# A minibinder against a Chloroflexota dirigent protein, mutant by mutant

The starting design was a 71-residue minibinder that laid two helices and a short strand against a dirigent protein from Chloroflexota.

Starting binder: SLITRAEYDRALRKRFRELLIEKGVKIEILSEDEEDAGNFRATTEISIATLYKIYKEFFAFKKEQDALLRQ

Target: MLGEKLGQIVGPIKTSVLPANGPNPRFENSVEGSGTLAGVDVNCMATYTSDMQSDGSLYGECPNQGVIMTQTGEVATFRATGVGKFNSEGGIDFGGVAYFRTSTTALESLNSAVVVYTFKIDANNIATWDLWEWKY

Co-folded model of the target and the binder:
Amino acid sequence: MLGEKLGQIVGPIKTSVLPANGPNPRFENSVEGSGTLAGVDVNCMATYTSDMQSDGSLYGECPNQGVIMTQTGEVATFRATGVGKFNSEGGIDFGGVAYFRTSTTALESLNSAVVVYTFKIDANNIATWDLWEWKY
Amino acid sequence: SLITRAEYDRALRKRFRELLIEKGVKIEILSEDEEDAGNFRATTEISIATLYKIYKEFFAFKKEQDALLRQ
């Protein structure tokens, strides 16, 4: 069931087109952002792919290509999957799951967390990543 | 059907490439073979606003091609 809000990270996204692997478009996306996660101020950098599916939806995947950094240089890495769609406002909405790994005590609660998220990109290329714990 | 699966795939790859060029996205062609119409990459970023416009045109074209494949 949906648990507590863990944080929000906001920043610009850059998108480029990859060579197709089939009839449908593929994209590479890079995000840099800042905000809070698990009560700690953080920066985030990630690269993920998104593939248009045959019904026009998007499948997104960040295969351990995400990094969280605290203000004192502590690090967590993450991987994520999600599904997305273009919205009526000219942006993209994703929902999915992320998993974190860290050796730092500041973020160690994330090691056993299932994290559900929304990742919303507006028409001005600003992404907002909202994260909640999924209690199991 | 009115087109083959191979013709369908090529048409979709070619259409997406054409839409990118029309909207001013710079691309690098990785193969001059028309059978490899999807073998290119963008050398510039694409804004979400531009991608949304391309998506709408591309998906409309895809629906037309879907109909030809099913017939």

The binder's first helix lay over the target's Ala20–Pro25 loop and reached Val17 and Phe27. Its second strand and flanking loops made backbone hydrogen bonds with target Thr15, Val17 and Ala20, while its second helix covered target Met52, Phe86 and Ile121.

Nothing was measured in the lab: every structure and effect described here was computed. Each mutant was made from the best design at that point, called the parent.

## Ile48Leu + Tyr52Thr

In the binder's second helix, Ile48 touched target Ile121 and Asn125, and Tyr52 rested on target Phe86 and Gly90. Changing both was predicted to impair binding severely. The mutant could not be placed reliably, so no contacts can be read, though threonine would probably cover less of Phe86 than an aromatic ring did.

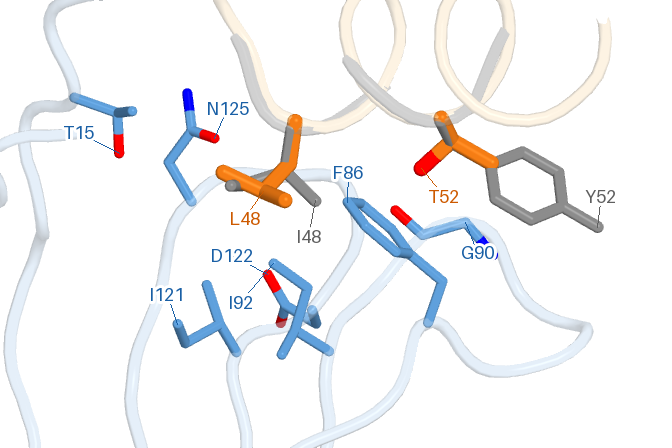
Ile48Leu + Tyr52Thr near target Phe86, Gly90, Ile121 and Asn125, with old side chains gray, new ones orange and target residues blue. Throughout, dashed lines are the polar contacts of just the one model drawn; the text counts only contacts that most of the models share.

## Glu45Pro

Binder Glu45, in the loop after the second strand, lay against target Lys14. The calculation strongly favored proline, and this mutant became the parent. Pro45 still touched Lys14, and the gains appeared elsewhere: binder Arg13 and Tyr55 hydrogen-bonded to the backbones of target Gly22 and Gly56, and binder Leu30 reached target Pro19. Replacing glutamate may have let the loop seat the whole binder better.

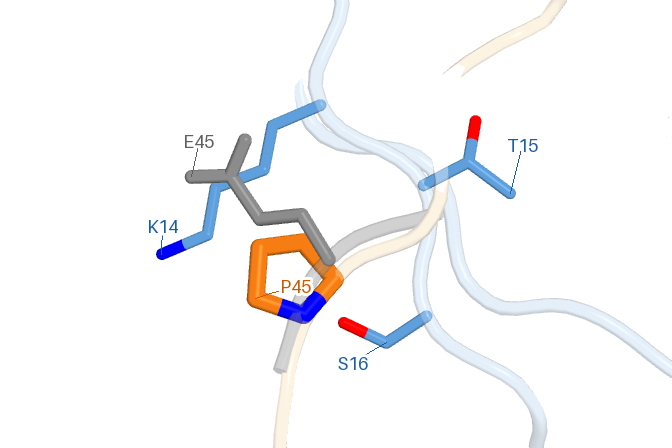
Glu45Pro beside target Lys14, Thr15 and Ser16.

## Ala42Tyr + Phe59Gln

Ala42, in the binder's strand, paired its backbone with target Val17, while Phe59 in the second helix covered target Met52, Asp55 and Gly56. Predicted binding was much weaker. Tyr42 touched target Val17 and Leu18 but lost the backbone bond, and Gln59 only grazed its patch. Crowding of the paired strands and loss of a nonpolar ring could each have contributed.

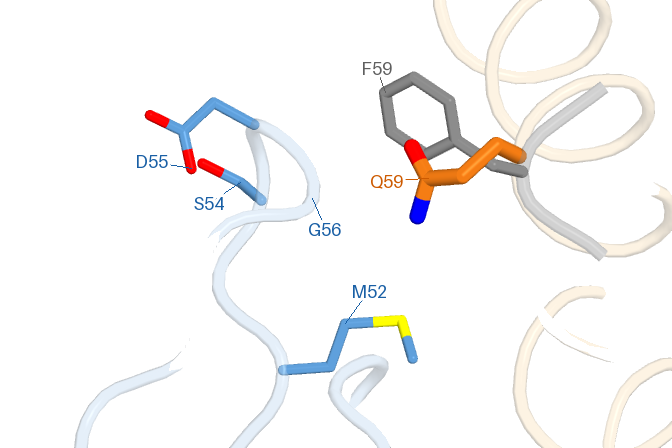
Phe59Gln with target Met52, Ser54, Asp55 and Gly56.

## Arg41Ile + Tyr52Leu

The binder's strand residue Arg41 leaned on target Pro19, and Tyr52 on target Phe86 and Gly90. This pair was heavily disfavored by the calculation. Leu52 kept both contacts, but Ile41 hardly reached Pro19, and binder Ala42 lost its backbone bond to target Val17. That suggests a loosened strand, although neither change was tested alone.

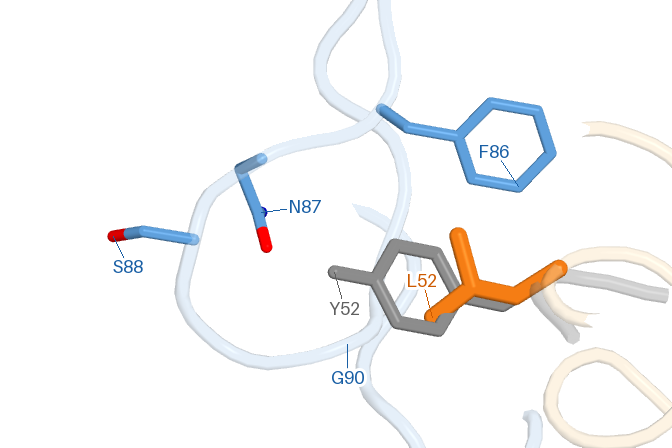
Tyr52Leu with target Phe86, Asn87, Ser88 and Gly90.

## Leu20Trp + Lys62Thr

Leu20 of the binder's first helix touched target Val17, and Lys62 of the second hydrogen-bonded to the backbone of target Ser54. The changes were predicted to weaken binding greatly, and no dependable arrangement emerged. Tryptophan may have been too bulky, or threonine too short to reach Ser54.

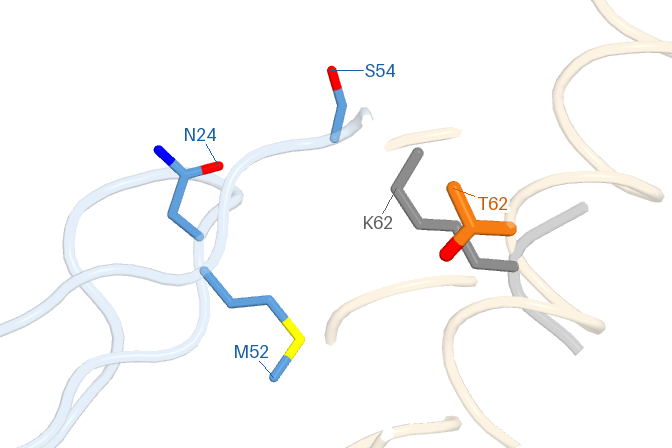
Lys62Thr near target Asn24, Met52 and Ser54.

## Phe16Lys + Arg41Asn

From the first helix, binder Phe16 sat among target Val17, Pro25 and Phe27, while binder Arg41 met target Pro19. The calculation strongly disfavored the mutant and left its position uncertain. Burying a charge in that nonpolar cluster is a plausible cost, but cannot be separated from the loss of arginine.

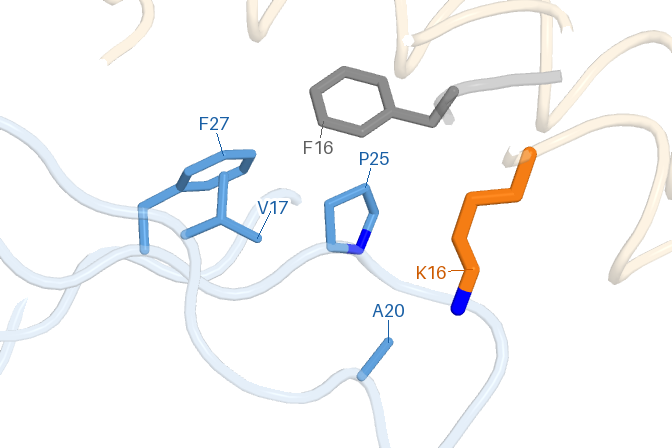
Phe16Lys among target Val17, Ala20, Pro25 and Phe27.

## Arg13Met + Pro45Asn

Binder Arg13, in the first helix, hydrogen-bonded to the backbone of target Gly22, and Pro45 touched target Lys14. Together the changes were predicted to improve binding, and both were carried forward.

Met13 lay along target Pro23, Asn24 and Pro25, whereas Asn45 made little contact. Binder Gly38 and Ala42 gained hydrogen bonds to target Ala20 and Ser16, though binder Tyr55 lost its bond to target Gly56. A flexible nonpolar side chain probably suits the target's proline-rich loop, and proline at binder position 45 was evidently dispensable here.

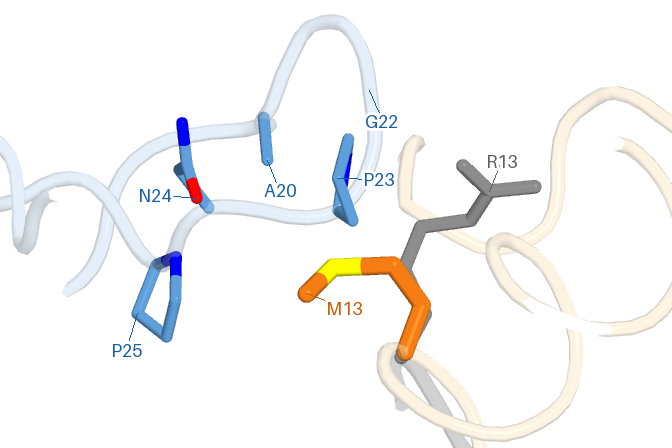
Arg13Met against target Gly22, Pro23, Asn24 and Pro25.

## Met13Arg + Tyr55Gln

Binder Met13 covered target Pro23 through Pro25, and Tyr55 in the second helix spanned target Met52, Gly56 and Phe86. Replacing them was predicted to impair binding. The restored arginine merely brushed the loop, and Gln55 kept only Phe86, so reduced packing at either site could be responsible.

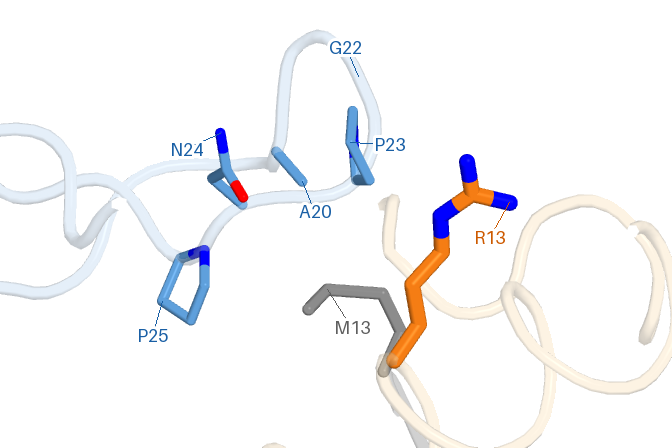
Met13Arg beside target Gly22, Pro23, Asn24 and Pro25.

## Phe16Asp

This single change replaced the binder ring that contacted target Val17, Pro25 and Phe27. The calculation disfavored it. Asp16 scarcely reached Pro25, and binder Met13 slipped from target Pro23–Pro25 to Gly22. The ring apparently both fills a hydrophobic patch and positions its helix, which a short, charged side chain would do poorly.

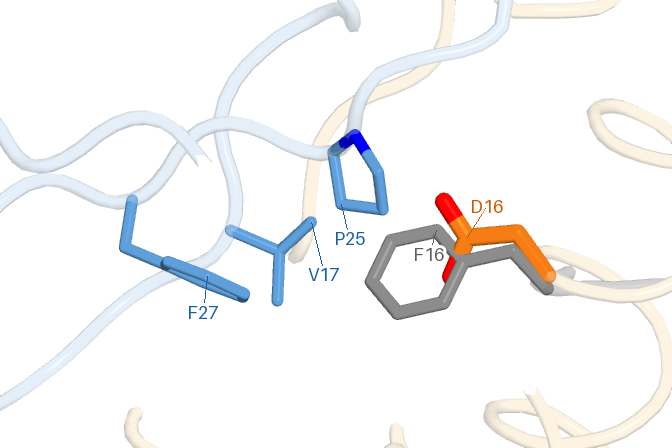
Phe16Asp with target Val17, Pro25 and Phe27.

## Asp9Glu + Ala42Leu

Asp9, early in the binder's first helix, touched target Pro23, while Ala42 hydrogen-bonded through its backbone to target Ser16 and Val17. Predicted binding fell sharply, with no trustworthy placement of the binder. Glutamate is a conservative replacement, so bulk at position 42 is the likelier cause, in keeping with the Ala42Tyr mutant.

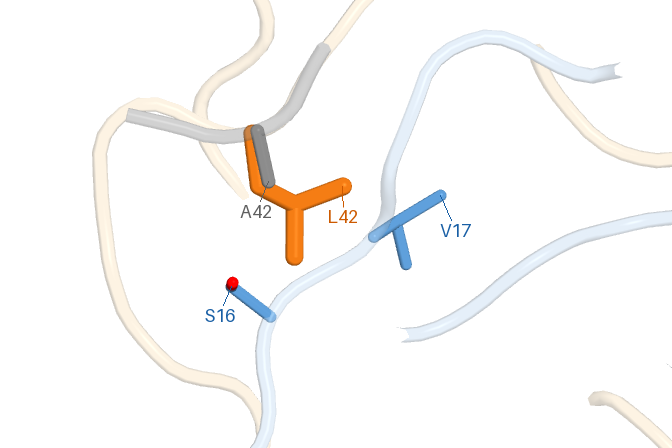
Ala42Leu opposite target Ser16 and Val17.

## Arg41Val + Asn45Tyr

Binder Arg41 rested on target Pro19, and Asn45 skimmed target Lys14, Thr15 and Ser16. The combination was predicted to weaken binding markedly. Yet Val41 kept Pro19, and Tyr45 settled onto all three strand residues. Binder Phe16 lost target Val17 and binder Ala42 its bond to target Ser16, so the extra local packing may have disturbed the wider fit.

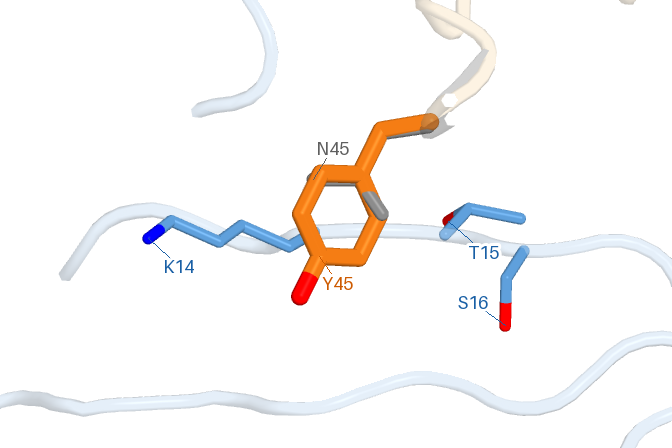
Asn45Tyr along target Lys14, Thr15 and Ser16.

## Arg41Pro + Tyr55Gln

In the parent, Arg41 contacted target Pro19, and Tyr55 target Met52, Gly56 and Phe86. The calculation disfavored this mutant by a wide margin. Pro41 made only glancing contacts, Gln55 lost Gly56, and the bond between binder Gly38 and target Ala20 disappeared. Proline, with its constrained backbone and missing amide hydrogen, may have distorted the strand.

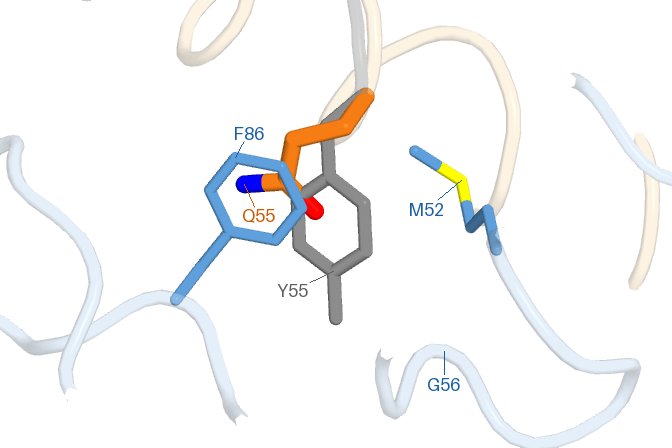
Tyr55Gln with target Met52, Gly56 and Phe86.

## Met13Gln + Gly38Asn

Binder Met13 lay on target Pro23 through Pro25, and the loop residue Gly38 shared a backbone bond with target Ala20. Binding was predicted to weaken. Both new residues hydrogen-bonded to the backbone of target Gly22, and Asn38 also to Ala20, but binder Ala42 lost target Ser16. The added polar contacts seemingly did not repay the lost packing on the prolines.

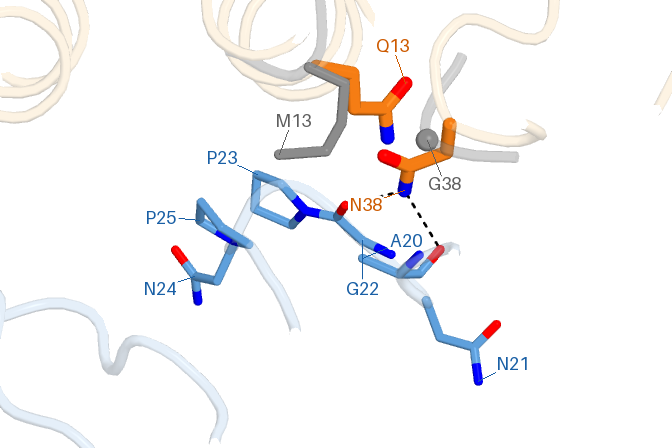
Met13Gln + Gly38Asn around the target loop from Ala20 to Pro25.

## Asp9Val + Phe59Met

Binder Asp9 touched target Pro23, and Phe59 lay on target Asp55 and Gly56. This pair was predicted to strengthen binding and became the parent. Val9 covered target Gly22 as well as Pro23. Met59 kept only Gly56, whose backbone again bonded to binder Tyr55. Valine may suit the uncharged loop better, or methionine may have let Tyr55 settle; the two effects were not separated.

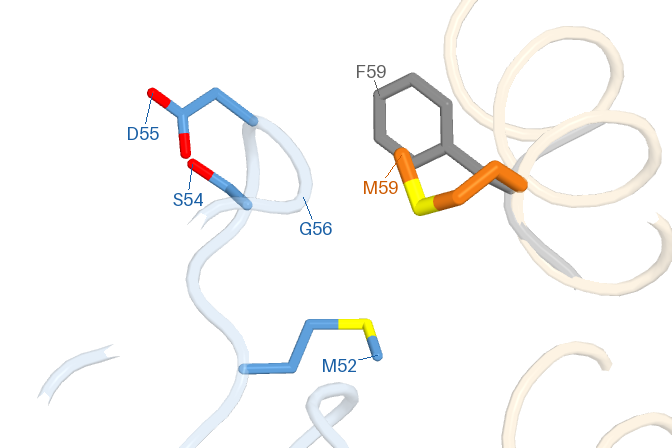
Phe59Met near target Met52, Ser54, Asp55 and Gly56.

## Asn39Thr + Tyr55Ala

The binder's loop residue Asn39 lightly brushed target Pro19 and Ala20, whereas Tyr55 engaged target Met52, Gly56 and Phe86. The mutant was disfavored by the calculation. Thr39 remained peripheral, and Ala55 retained only Phe86. Losing tyrosine's ring and hydrogen bond is the more probable explanation, despite new contacts from binder Tyr52 to target Asn87 and Gly91.

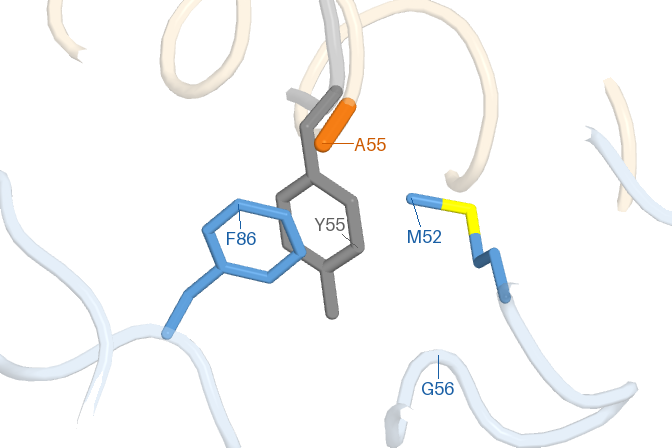
Tyr55Ala facing target Met52, Gly56 and Phe86.

## Ile46Asn + Ile48Phe

Binder Ile46 paired its backbone with target Thr15, and Ile48 sat against target Ile121 and Asn125. The predicted loss of binding was large. Phe48 added contacts with target Ile13, Ile92 and Ala123, but Asn46 traded Thr15 for Asn125, and binder Leu51 left target Phe27 and Phe86. The larger ring may have levered the second helix out of place.

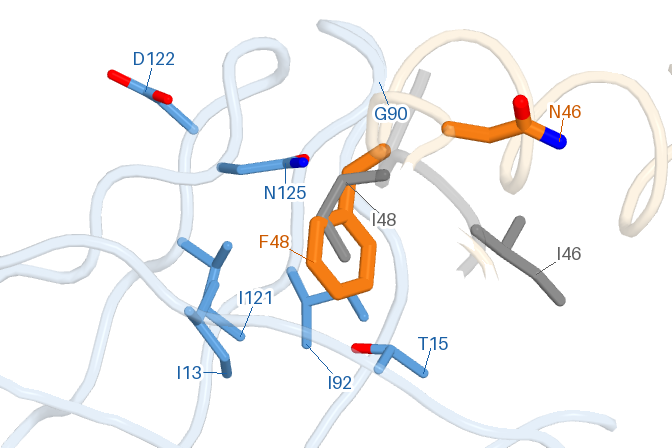
Ile46Asn + Ile48Phe among target Ile13, Thr15, Ile92, Ile121 and Asn125.

## Ser47His + Ala49Leu

Around the start of the binder's second helix, Ser47 and Ala49 just reached target Asn125 and Ala123, respectively. Predicted binding was essentially unchanged, and the parent was kept. His47 hydrogen-bonded to Asn125, and Leu49 met target Gly90 and Ala123. The contacts do not explain why these additions brought no benefit.

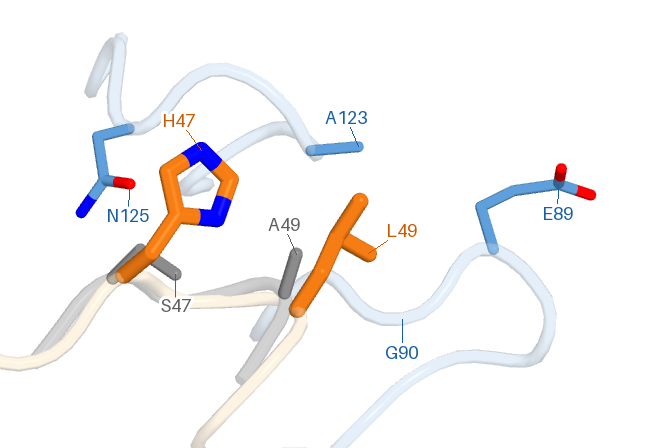
Ser47His + Ala49Leu near target Glu89, Gly90, Ala123 and Asn125.

## Asn45His + Ile46Val

Binder Asn45 hovered by target Lys14 through Ser16, next to the backbone bond from binder Ile46 to target Thr15. The calculation was indifferent to the changes, so neither was retained. His45 lay against Lys14 and Thr15, and Val46 preserved the bond, suggesting that backbone pairing mattered more than these side-chain differences.

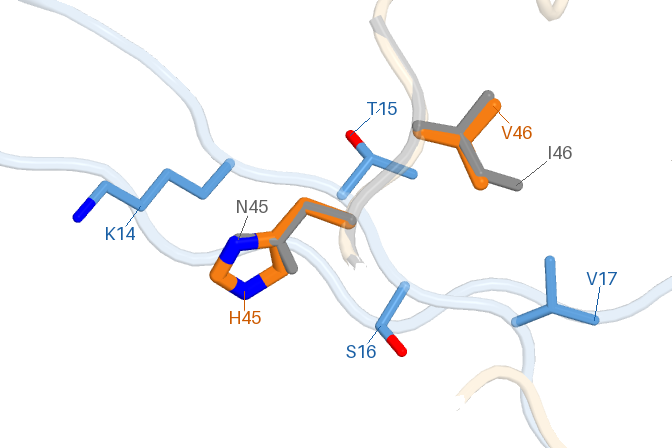
Asn45His + Ile46Val alongside target Lys14, Thr15, Ser16 and Val17.

## The best design and what the target wants

The best design was the Asp9Val + Phe59Met mutant. It differed from the start by Asp9Val + Arg13Met + Glu45Asn + Phe59Met and was predicted to bind far better, with a confidently modelled interface.

Final binder: SLITRAEYVRALMKRFRELLIEKGVKIEILSEDEEDAGNFRATTNISIATLYKIYKEFMAFKKEQDALLRQ

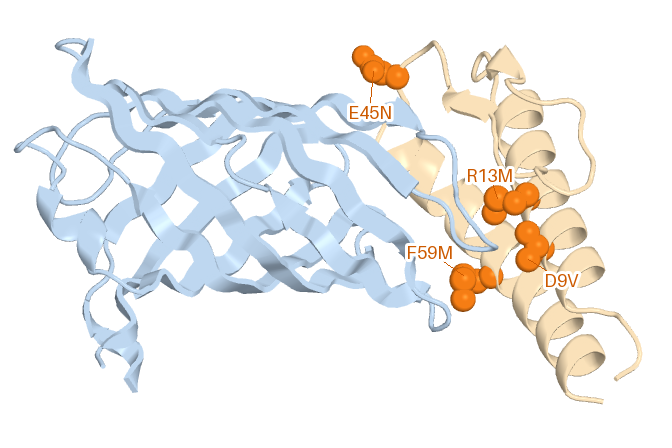
The final complex, with the target pale blue, the binder pale orange and side chains that differ from the start as orange spheres.

The predictions favored two largely nonpolar helical faces beside a backbone-paired strand. On the binder's first helix, that meant Val9 and Met13 against the target's proline-rich loop, and Phe16, rather than a charged residue, on target Val17, Pro25 and Phe27. On the second, it meant aliphatic Ile48 and Leu51 with aromatic Tyr52, Tyr55 and Phe58 across target Ile121, Phe86 and Met52, and a nonpolar residue at position 59.

Along the binder's strand and loops, the predictions favored a small residue at 42, arginine at 41 and intact backbone bonds to target Thr15, Val17 and Ala20. Binder position 45 did better with proline than glutamate and also accommodated asparagine and histidine. Shrinking Tyr55, or adding bulk that displaced existing contacts, was disfavored. Only Glu45Pro and Phe16Asp were tested alone, so the other preferences are inferred from paired changes and modelled contacts.